**Supplementary Note: Sequential residue replacements in a nanobody directed at UPF0250 protein E4656_11525**

The target was UPF0250 protein E4656_11525 from Oceanospirillales, possibly a single domain of it. The binder was a 118-residue nanobody. Both chains are numbered sequentially as shown, not by an antibody scheme.

Target sequence: MNEQPRPEIEFPCADYPIKVVGDAGQNFRSQVVTVLERLAVEFSDSMREAPSRNGRFVSLTIFITAEHEEQLKDINGQLRRLDCVRMVL

Starting nanobody sequence: QVQLQESGGGLVQAGGSLRLSCAASAAISSFYILGWYRQAPGKERAAAAAALSSGNTNAADSVKGRFTISRDNAKNTVYLQMNSLKPEDTAVYYCAAFRGYYDPNDYWGQGTQVTVSS

Folding the sequences together gives this model.
């Protein structure tokens, strides 16, 4: 049974999107930004925020230059620890 | 209450090197993130480099390959080795420590000036 991996992302990867979904109206954006700043992870000014259909959740798409896979795991792990964050993609 | 004290700043010519030290009054092994943050004149404070308790490090794009952060848990000290310095690196450099995203208090040093002349 030969599973051929798909081409992996080459690092560094510019404009790598991280999507963060969390509770609306809870300083969501500022908390996410604070985590990235504490981690010394730079992100693009082109960050996008969109509400859910019923307004309960908000999604934030953040673009970074991803340097390696472990960095992505670190970012994901720290964002998931925020009480306001429900999902990180 | 944790106190952080920076040292090692100063005036250096472009292309030179400096090593910043940050001594902590409590065991640094208890901090999830230890980092160096800098504020250039007229700009907001921005991260330069961070060391995670996992042993992984991150650095801002503008300093990658030039700045190296390291921890010495036995000495309760974090270091920033700065090589190939540029005038753009001129800033006040702050050491900061975070126990995790649940800690209600940020721990910051008073800052040390780094000035890079052309």

The structures and binding outcomes described here were all computed; none was measured, and they are best read as reasonable estimates.

In its modelled pose, the starting nanobody sat against two target helices and the loops beside them. From CDR1, Tyr32 lay on target Gln78 and Ile33 on target Arg38 and Leu39. From CDR2, Leu52 covered target Leu39 and Asp74, Asn56 hydrogen-bonded to target Asp74, and Asn58 reached the backbone of target Leu39. From CDR3, Phe98 rested on target Arg38, Tyr101 touched target Arg81 and Leu82, and Asp106 formed a salt bridge with target Arg38. At the framework edge, Lys64 paired with target Glu67. Each variant below was compared with the reference, meaning the best design up to that point.

Variant 1. When aspartate in place of Tyr32, phenylalanine in place of Leu52 and lysine in place of Asn56 were introduced into the reference, predicted binding was weakened, and the reference was kept. Tyr32 had lain on target Gln78, Leu52 on target Leu39 and Asp74, and Asn56 had hydrogen-bonded to target Asp74. The variant had no reliable modelled placement, so its new contacts are unknown and the loss cannot be assigned to one replacement.

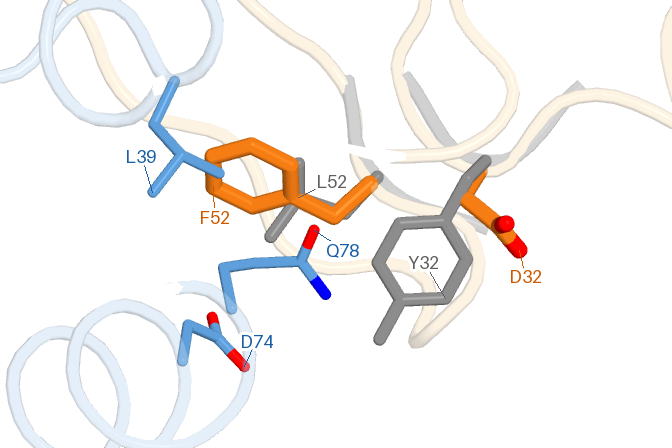
Aspartate in place of Tyr32 and phenylalanine in place of Leu52 (orange; old side chains gray), laid onto the earlier pose with target Leu39, Asp74 and Gln78 in blue. These views use one predicted model apiece and draw its polar contacts as dashes; a bond that most other predictions lack is treated as absent in the text.

Variant 2. With asparagine in place of Leu52, leucine in place of Phe98 and leucine in place of Tyr101, the binder was predicted to hold the target far less firmly; the reference stood. The old side chains had covered target Leu39 and Asp74, target Arg38, and target Arg81 and Leu82, respectively. Two aromatic rings were lost from CDR3, which may have contributed, but the pose was again too uncertain to show how.

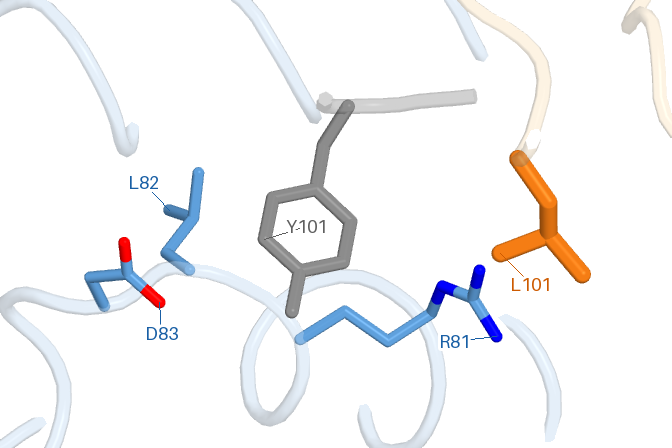
Leucine in place of Tyr101, laid onto the earlier pose, with target Arg81, Leu82 and Asp83.

Variant 3. For isoleucine in place of Phe98, the predicted binding outlook was strongly negative, and the reference was retained. This was a single replacement, so the effect belongs to position 98. Phe98 had rested on target Arg38. Isoleucine is also greasy but has no aromatic ring, which suggests that the flat ring suited the arginine better. No dependable pose was available to test this.

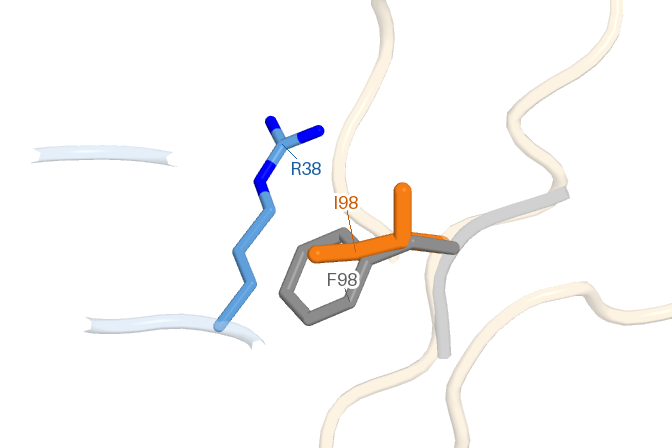
Isoleucine in place of Phe98, laid onto the earlier pose, with target Arg38.

Variant 4. With phenylalanine in place of Tyr32, isoleucine in place of Leu52 and leucine in place of Ser54 engineered in, the target was predicted to find the binder a much looser partner; the reference was unchanged. Tyr32 had lain on target Gln78 and Leu52 on target Leu39 and Asp74, while Ser54 had only grazed target Asp74. All three changes kept or added greasy character near polar target residues, a plausible handicap, though the model gave no trustworthy new contacts.

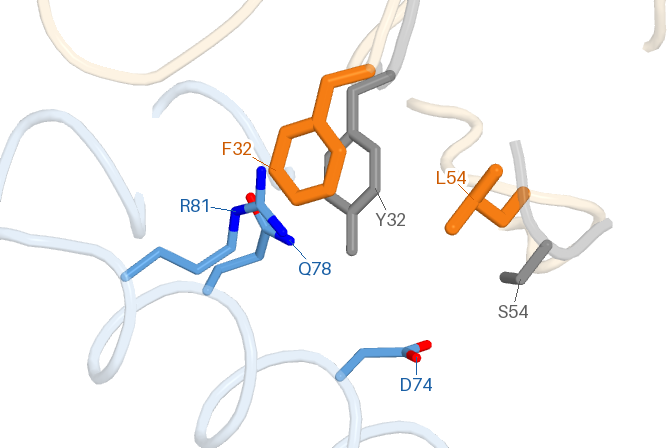
Phenylalanine in place of Tyr32 and leucine in place of Ser54, laid onto the earlier pose, with target Asp74, Gln78 and Arg81.

Variant 5. Tryptophan in place of Leu52, tyrosine in place of Thr57 and threonine in place of Asn58 together appeared detrimental to predicted binding, and the reference was kept. Asn58 had hydrogen-bonded to the backbone of target Leu39 and lain on target Ala40; Thr57 had made only slight contact with target His68. Threonine is shorter than asparagine and lacks its amide, so that hydrogen bond may have been lost, but the placement was too uncertain to confirm it.

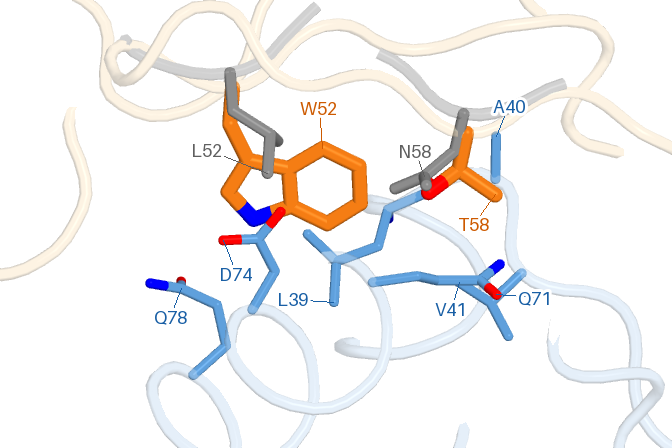
Tryptophan in place of Leu52 and threonine in place of Asn58, laid onto the earlier pose, with target Leu39, Ala40, Val41, Gln71, Asp74 and Gln78.

Variant 6. Phenylalanine in place of Tyr101 against the reference: predicted to be far stronger, and it became the new reference. Tyr101 had touched target Arg81 and Leu82. Phe101 instead lay on target Gln31, Thr34, Val35 and Leu82. Removing the hydroxyl probably let the ring settle more easily against this partly greasy surface. Elsewhere, Tyr32 gained packing and a hydrogen bond with target Arg81, and Asn58 gained a hydrogen bond to target Gln71.

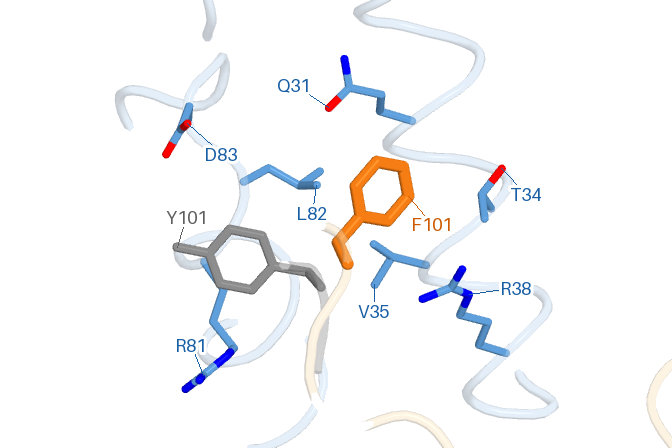
Phenylalanine in place of Tyr101, with target Gln31, Thr34, Val35, Arg38, Arg81, Leu82 and Asp83.

Variant 7. When aspartate in place of Tyr102 was introduced into the reference, predicted binding was greatly weakened, and the reference stayed. Tyr102 had hydrogen-bonded to target Gln31 and to the backbone of target Asp83, and had lain on target Leu82 and Asp83. Asp102 kept no steady contact, and Phe101 lost its packing on target Gln31 and Thr34. A small acid beside target Asp83 probably suffered from both lost surface and like charge.

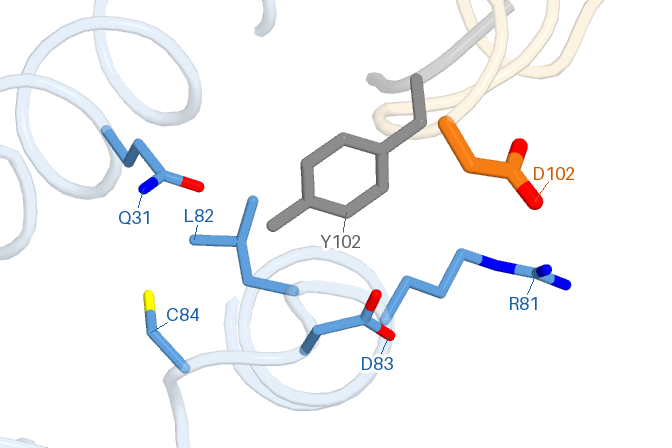
Aspartate in place of Tyr102, with target Gln31, Arg81, Leu82, Asp83 and Cys84.

Variant 8. With leucine in place of Asn58, serine in place of Phe101 and serine in place of Asp106, the binder was predicted to hold the target far less firmly, leaving the reference in place. These positions had supplied hydrogen bonds to target Leu39 and Gln71, the ring on target Gln31, Thr34, Val35 and Leu82, and the salt bridge with target Arg38. Removing ring and charge together was plausibly costly, but the shares cannot be separated, and no firm pose emerged.

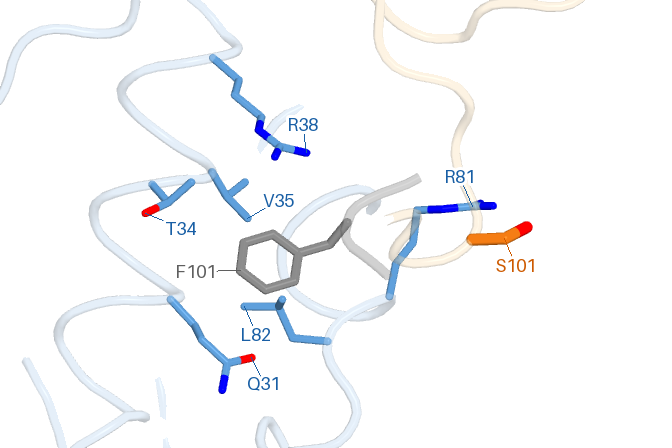
Serine in place of Phe101, laid onto the earlier pose, with target Gln31, Thr34, Val35, Arg38, Arg81 and Leu82.

Variant 9. For serine in place of Asn56, tyrosine in place of Phe98 and leucine in place of Tyr102, the predicted binding outlook was strongly negative; the reference was retained. Asn56 had hydrogen-bonded to target Asp74, Phe98 had rested on target Arg38, and Tyr102 had bonded to target Gln31 and the backbone of target Asp83. Leucine cannot make side-chain hydrogen bonds, a likely part of the loss, although the variant's own contacts could not be resolved.

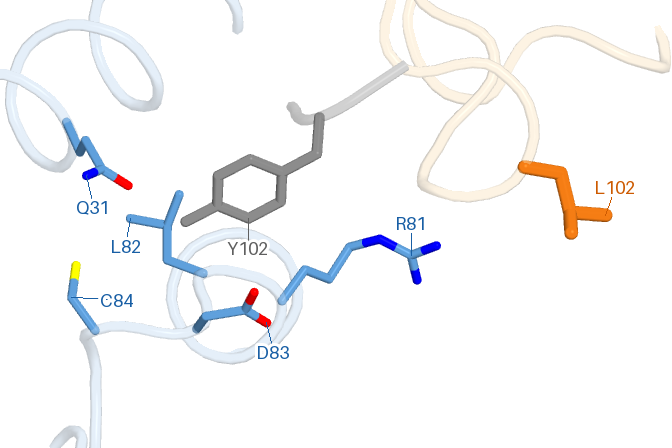
Leucine in place of Tyr102, laid onto the earlier pose, with target Gln31, Arg81, Leu82, Asp83 and Cys84.

Variant 10. With glutamate in place of Ser54, valine in place of Phe98 and lysine in place of Tyr102 engineered in, the target was predicted to find the binder a much looser partner, and the reference held. Ser54 had hydrogen-bonded to target Asp74, Phe98 had rested on target Arg38, and Tyr102 had bridged target Gln31 and Asp83. Glutamate would bring like charge towards target Asp74, one possible penalty among three changes; the model settled on no clear arrangement.

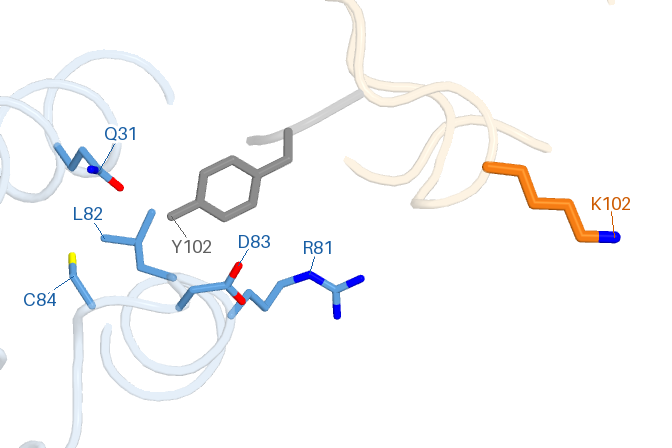
Lysine in place of Tyr102, laid onto the earlier pose, with target Gln31, Arg81, Leu82, Asp83 and Cys84.

Variant 11. Aspartate in place of Ser30, tyrosine in place of Leu52 and aspartate in place of Ser53 together appeared beneficial to predicted binding, and this variant became the reference. Tyr52 kept the packing on target Leu39 and Asp74 and added a hydrogen bond to the backbone of target Leu39. Asp53, where serine had made no steady contact, formed a salt bridge with target Arg81 and a hydrogen bond to target Gln78. The new charge pair probably helped, but was not isolated. Position 30 touched nothing steadily before or after.

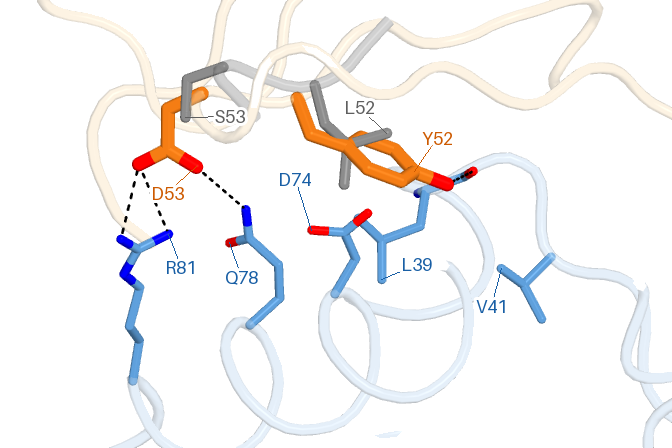
Tyrosine in place of Leu52 and aspartate in place of Ser53, with target Leu39, Val41, Asp74, Gln78 and Arg81.

Variant 12. Valine in place of Tyr32, threonine in place of Gly100 and leucine in place of Phe101 against the reference: predicted to be far weaker, so the reference was kept. Val32 only grazed target Gln78 and Arg81, where Tyr32 had packed on the arginine. Leu101 moved to target Arg81, giving up target Gln31, Thr34 and Leu82, and Tyr102 lost its hydrogen bond to target Gln31. Loss of aromatic surface is a likely contributor. Position 100 stayed marginal.

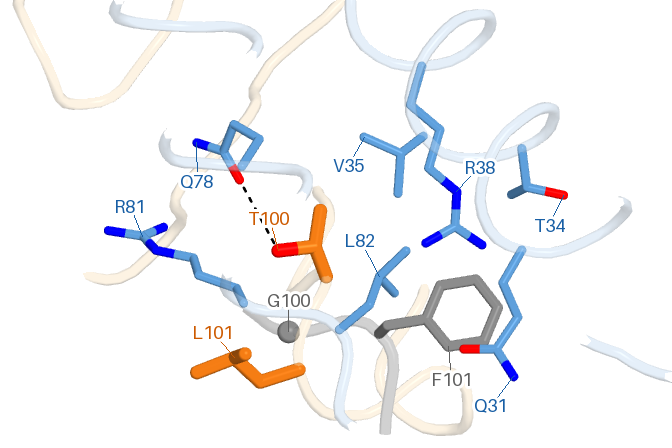
Threonine in place of Gly100 and leucine in place of Phe101, with target Gln31, Thr34, Val35, Arg38, Gln78, Arg81 and Leu82.

Variant 13. When phenylalanine in place of Tyr52, threonine in place of Asp53 and arginine in place of Ser54 were introduced into the reference, predicted binding was greatly weakened, and the reference remained. Tyr52 had hydrogen-bonded to the backbone of target Leu39, Asp53 had paired with target Arg81, and Ser54 had bonded to target Asp74. Threonine has no charge to offer the arginine, a probable cost, but without a dependable pose the three effects stay entangled.

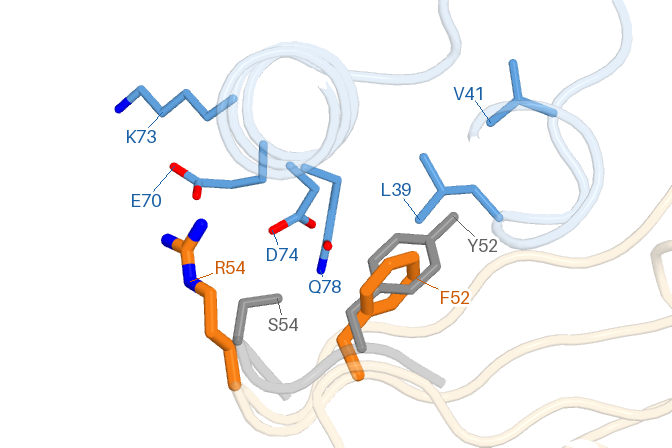
Phenylalanine in place of Tyr52 and arginine in place of Ser54, laid onto the earlier pose, with target Leu39, Val41, Glu70, Lys73, Asp74 and Gln78.

Variant 14. With aspartate in place of Tyr32, serine in place of Tyr52 and lysine in place of Arg99, the binder was predicted to hold the target more firmly, and it became the reference. Asp32 formed a salt bridge with target Arg81. Ser52 gave up the packing on target Leu39 but hydrogen-bonded to target Asp74, while Asn58 regained the backbone of target Leu39 and packed on target Ala40 and Val41. The added acid-base pair is a plausible source of the gain, though not a proven one. Position 99 had no steady contact either way.

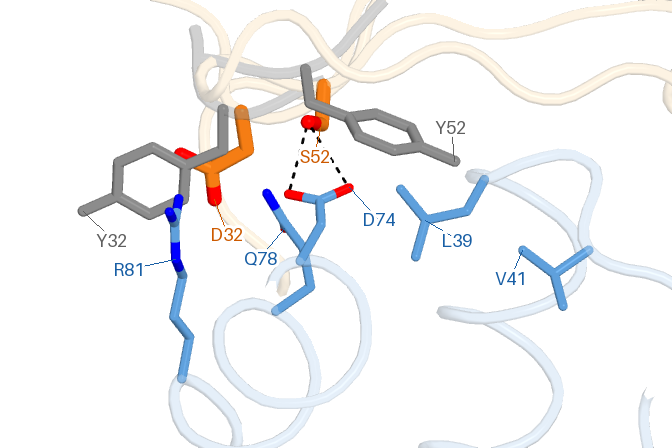
Aspartate in place of Tyr32 and serine in place of Tyr52, with target Leu39, Val41, Asp74, Gln78 and Arg81.

Variant 15. For tyrosine in place of Ile33, valine in place of Ala50 and serine in place of Tyr102, the predicted binding outlook was strongly negative; the reference was retained. Tyr33 lost contact with target Arg38, Val50 still lay on target Leu39, and Ser102 merely grazed target Leu82. Asp53 and Ser54 also lost hydrogen bonds to target Gln78 and Asp74. Serine is too small to replace tyrosine's broad contact, which probably mattered.

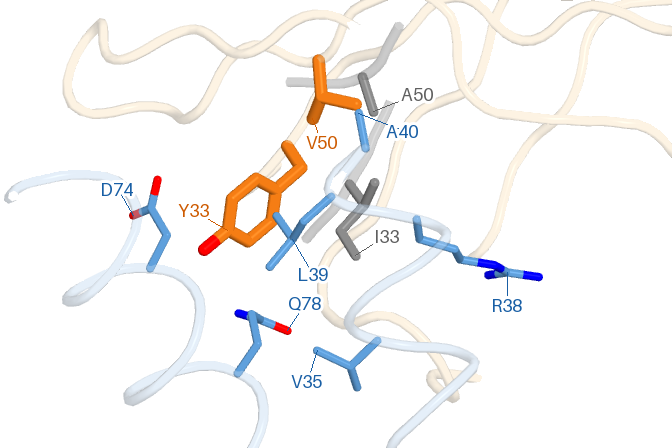
Tyrosine in place of Ile33 and valine in place of Ala50, with target Val35, Arg38, Leu39, Ala40, Asp74 and Gln78.

Variant 16. With leucine in place of Ile33, threonine in place of Asp53 and histidine in place of Tyr102 engineered in, the target was predicted to find the binder a much looser partner, and the reference stood. Leu33 kept target Arg38 and Leu39 but lost Gln78. Thr53 barely met target Arg81, and His102 barely met target Asp83. The lost charge pair and the lost tyrosine contacts are both likely contributors.

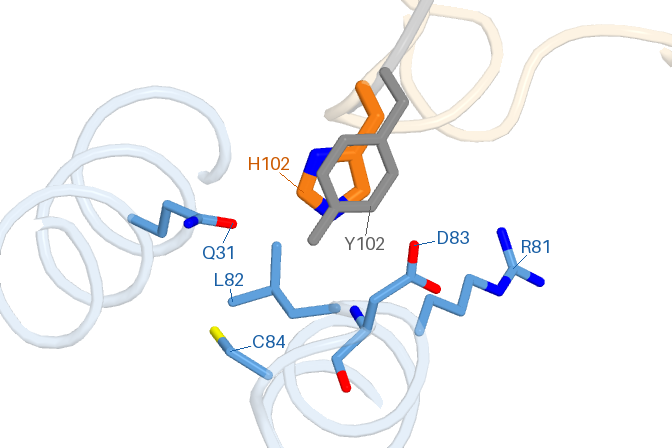
Histidine in place of Tyr102, with target Gln31, Arg81, Leu82, Asp83 and Cys84.

Variant 17. Tryptophan in place of Asn56, glutamate in place of Asn58 and isoleucine in place of Phe98 together appeared strongly detrimental to predicted binding, and the reference was kept. The binder was modelled at a different site: Trp56 lay on target Val21, Ala50 and Ser59, Glu58 on target Lys19, Ser59 and Leu89, and Ile98 on target Phe57 and Arg86. The original contacts were therefore abandoned, and no single replacement can be blamed.

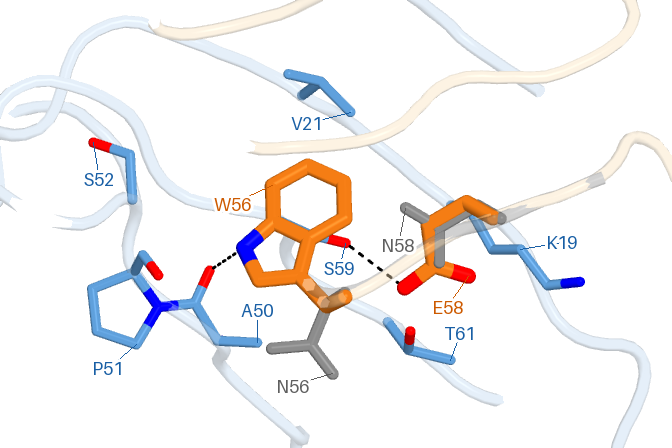
Tryptophan in place of Asn56 and glutamate in place of Asn58, with the old binder laid onto the new pose and target Lys19, Val21, Ala50, Pro51, Ser52, Ser59 and Thr61.

Variant 18. Aspartate in place of Phe98 against the reference: predicted to be weaker, and the reference was unchanged. Asp98 still touched target Arg38 and even formed a salt bridge with it. However, Phe101 lost target Gln31, and Tyr102 lost target Gln31 and Leu82. The charge apparently did not make up for the missing ring and the disturbed neighbours.

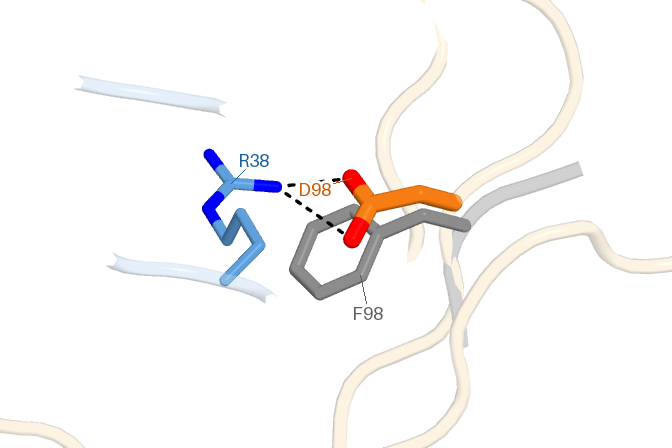
Aspartate in place of Phe98, with target Arg38.

The best design overall was therefore variant 14, predicted to bind far more strongly than the starting nanobody. It carried Asp30, Asp32, Ser52, Asp53, Lys99 and Phe101.

Final nanobody sequence: QVQLQESGGGLVQAGGSLRLSCAASAAISDFDILGWYRQAPGKERAAAAAASDSGNTNAADSVKGRFTISRDNAKNTVYLQMNSLKPEDTAVYYCAAFKGFYDPNDYWGQGTQVTVSS

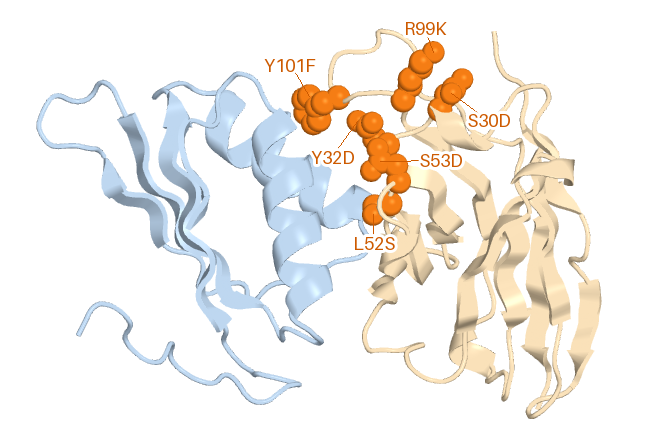
The whole final complex, target in pale blue and binder in pale orange, with side chains that differ from the start shown as orange spheres.

The predictions favored a binder that set aromatic CDR3 side chains against the target's first helix and the loop around Leu82. Position 101 had the clearest lesson: phenylalanine surpassed tyrosine on its own, while leucine and serine appeared only in losing combinations. Position 98 favored phenylalanine over target Arg38; isoleucine and aspartate each failed alone, so neither grease nor charge by itself was enough. Position 102 favored tyrosine, which both packed and hydrogen-bonded; aspartate failed alone, and leucine, lysine, serine and histidine all failed in company.

Near target Arg81, acids looked useful at positions 53 and 32, with some doubt. Asp53 arrived in a winning set, and both sets that removed it lost. Asp32 belonged to one losing set before Asp53 was present and one winning set after, so its value may depend on its surroundings. Beside target Asp74, small polar side chains at 52, 54 and 56 fit the final model, though position 52 also accepted tyrosine in a winning set. Asn58, bonded to target Leu39 and Gln71, was never improved upon, and Asp106 was worth keeping for its salt bridge with target Arg38, though both were tested only in combinations. The predictions advised against trimming the CDR3 rings, placing acid beside target Asp83, or giving up the charge facing target Arg81.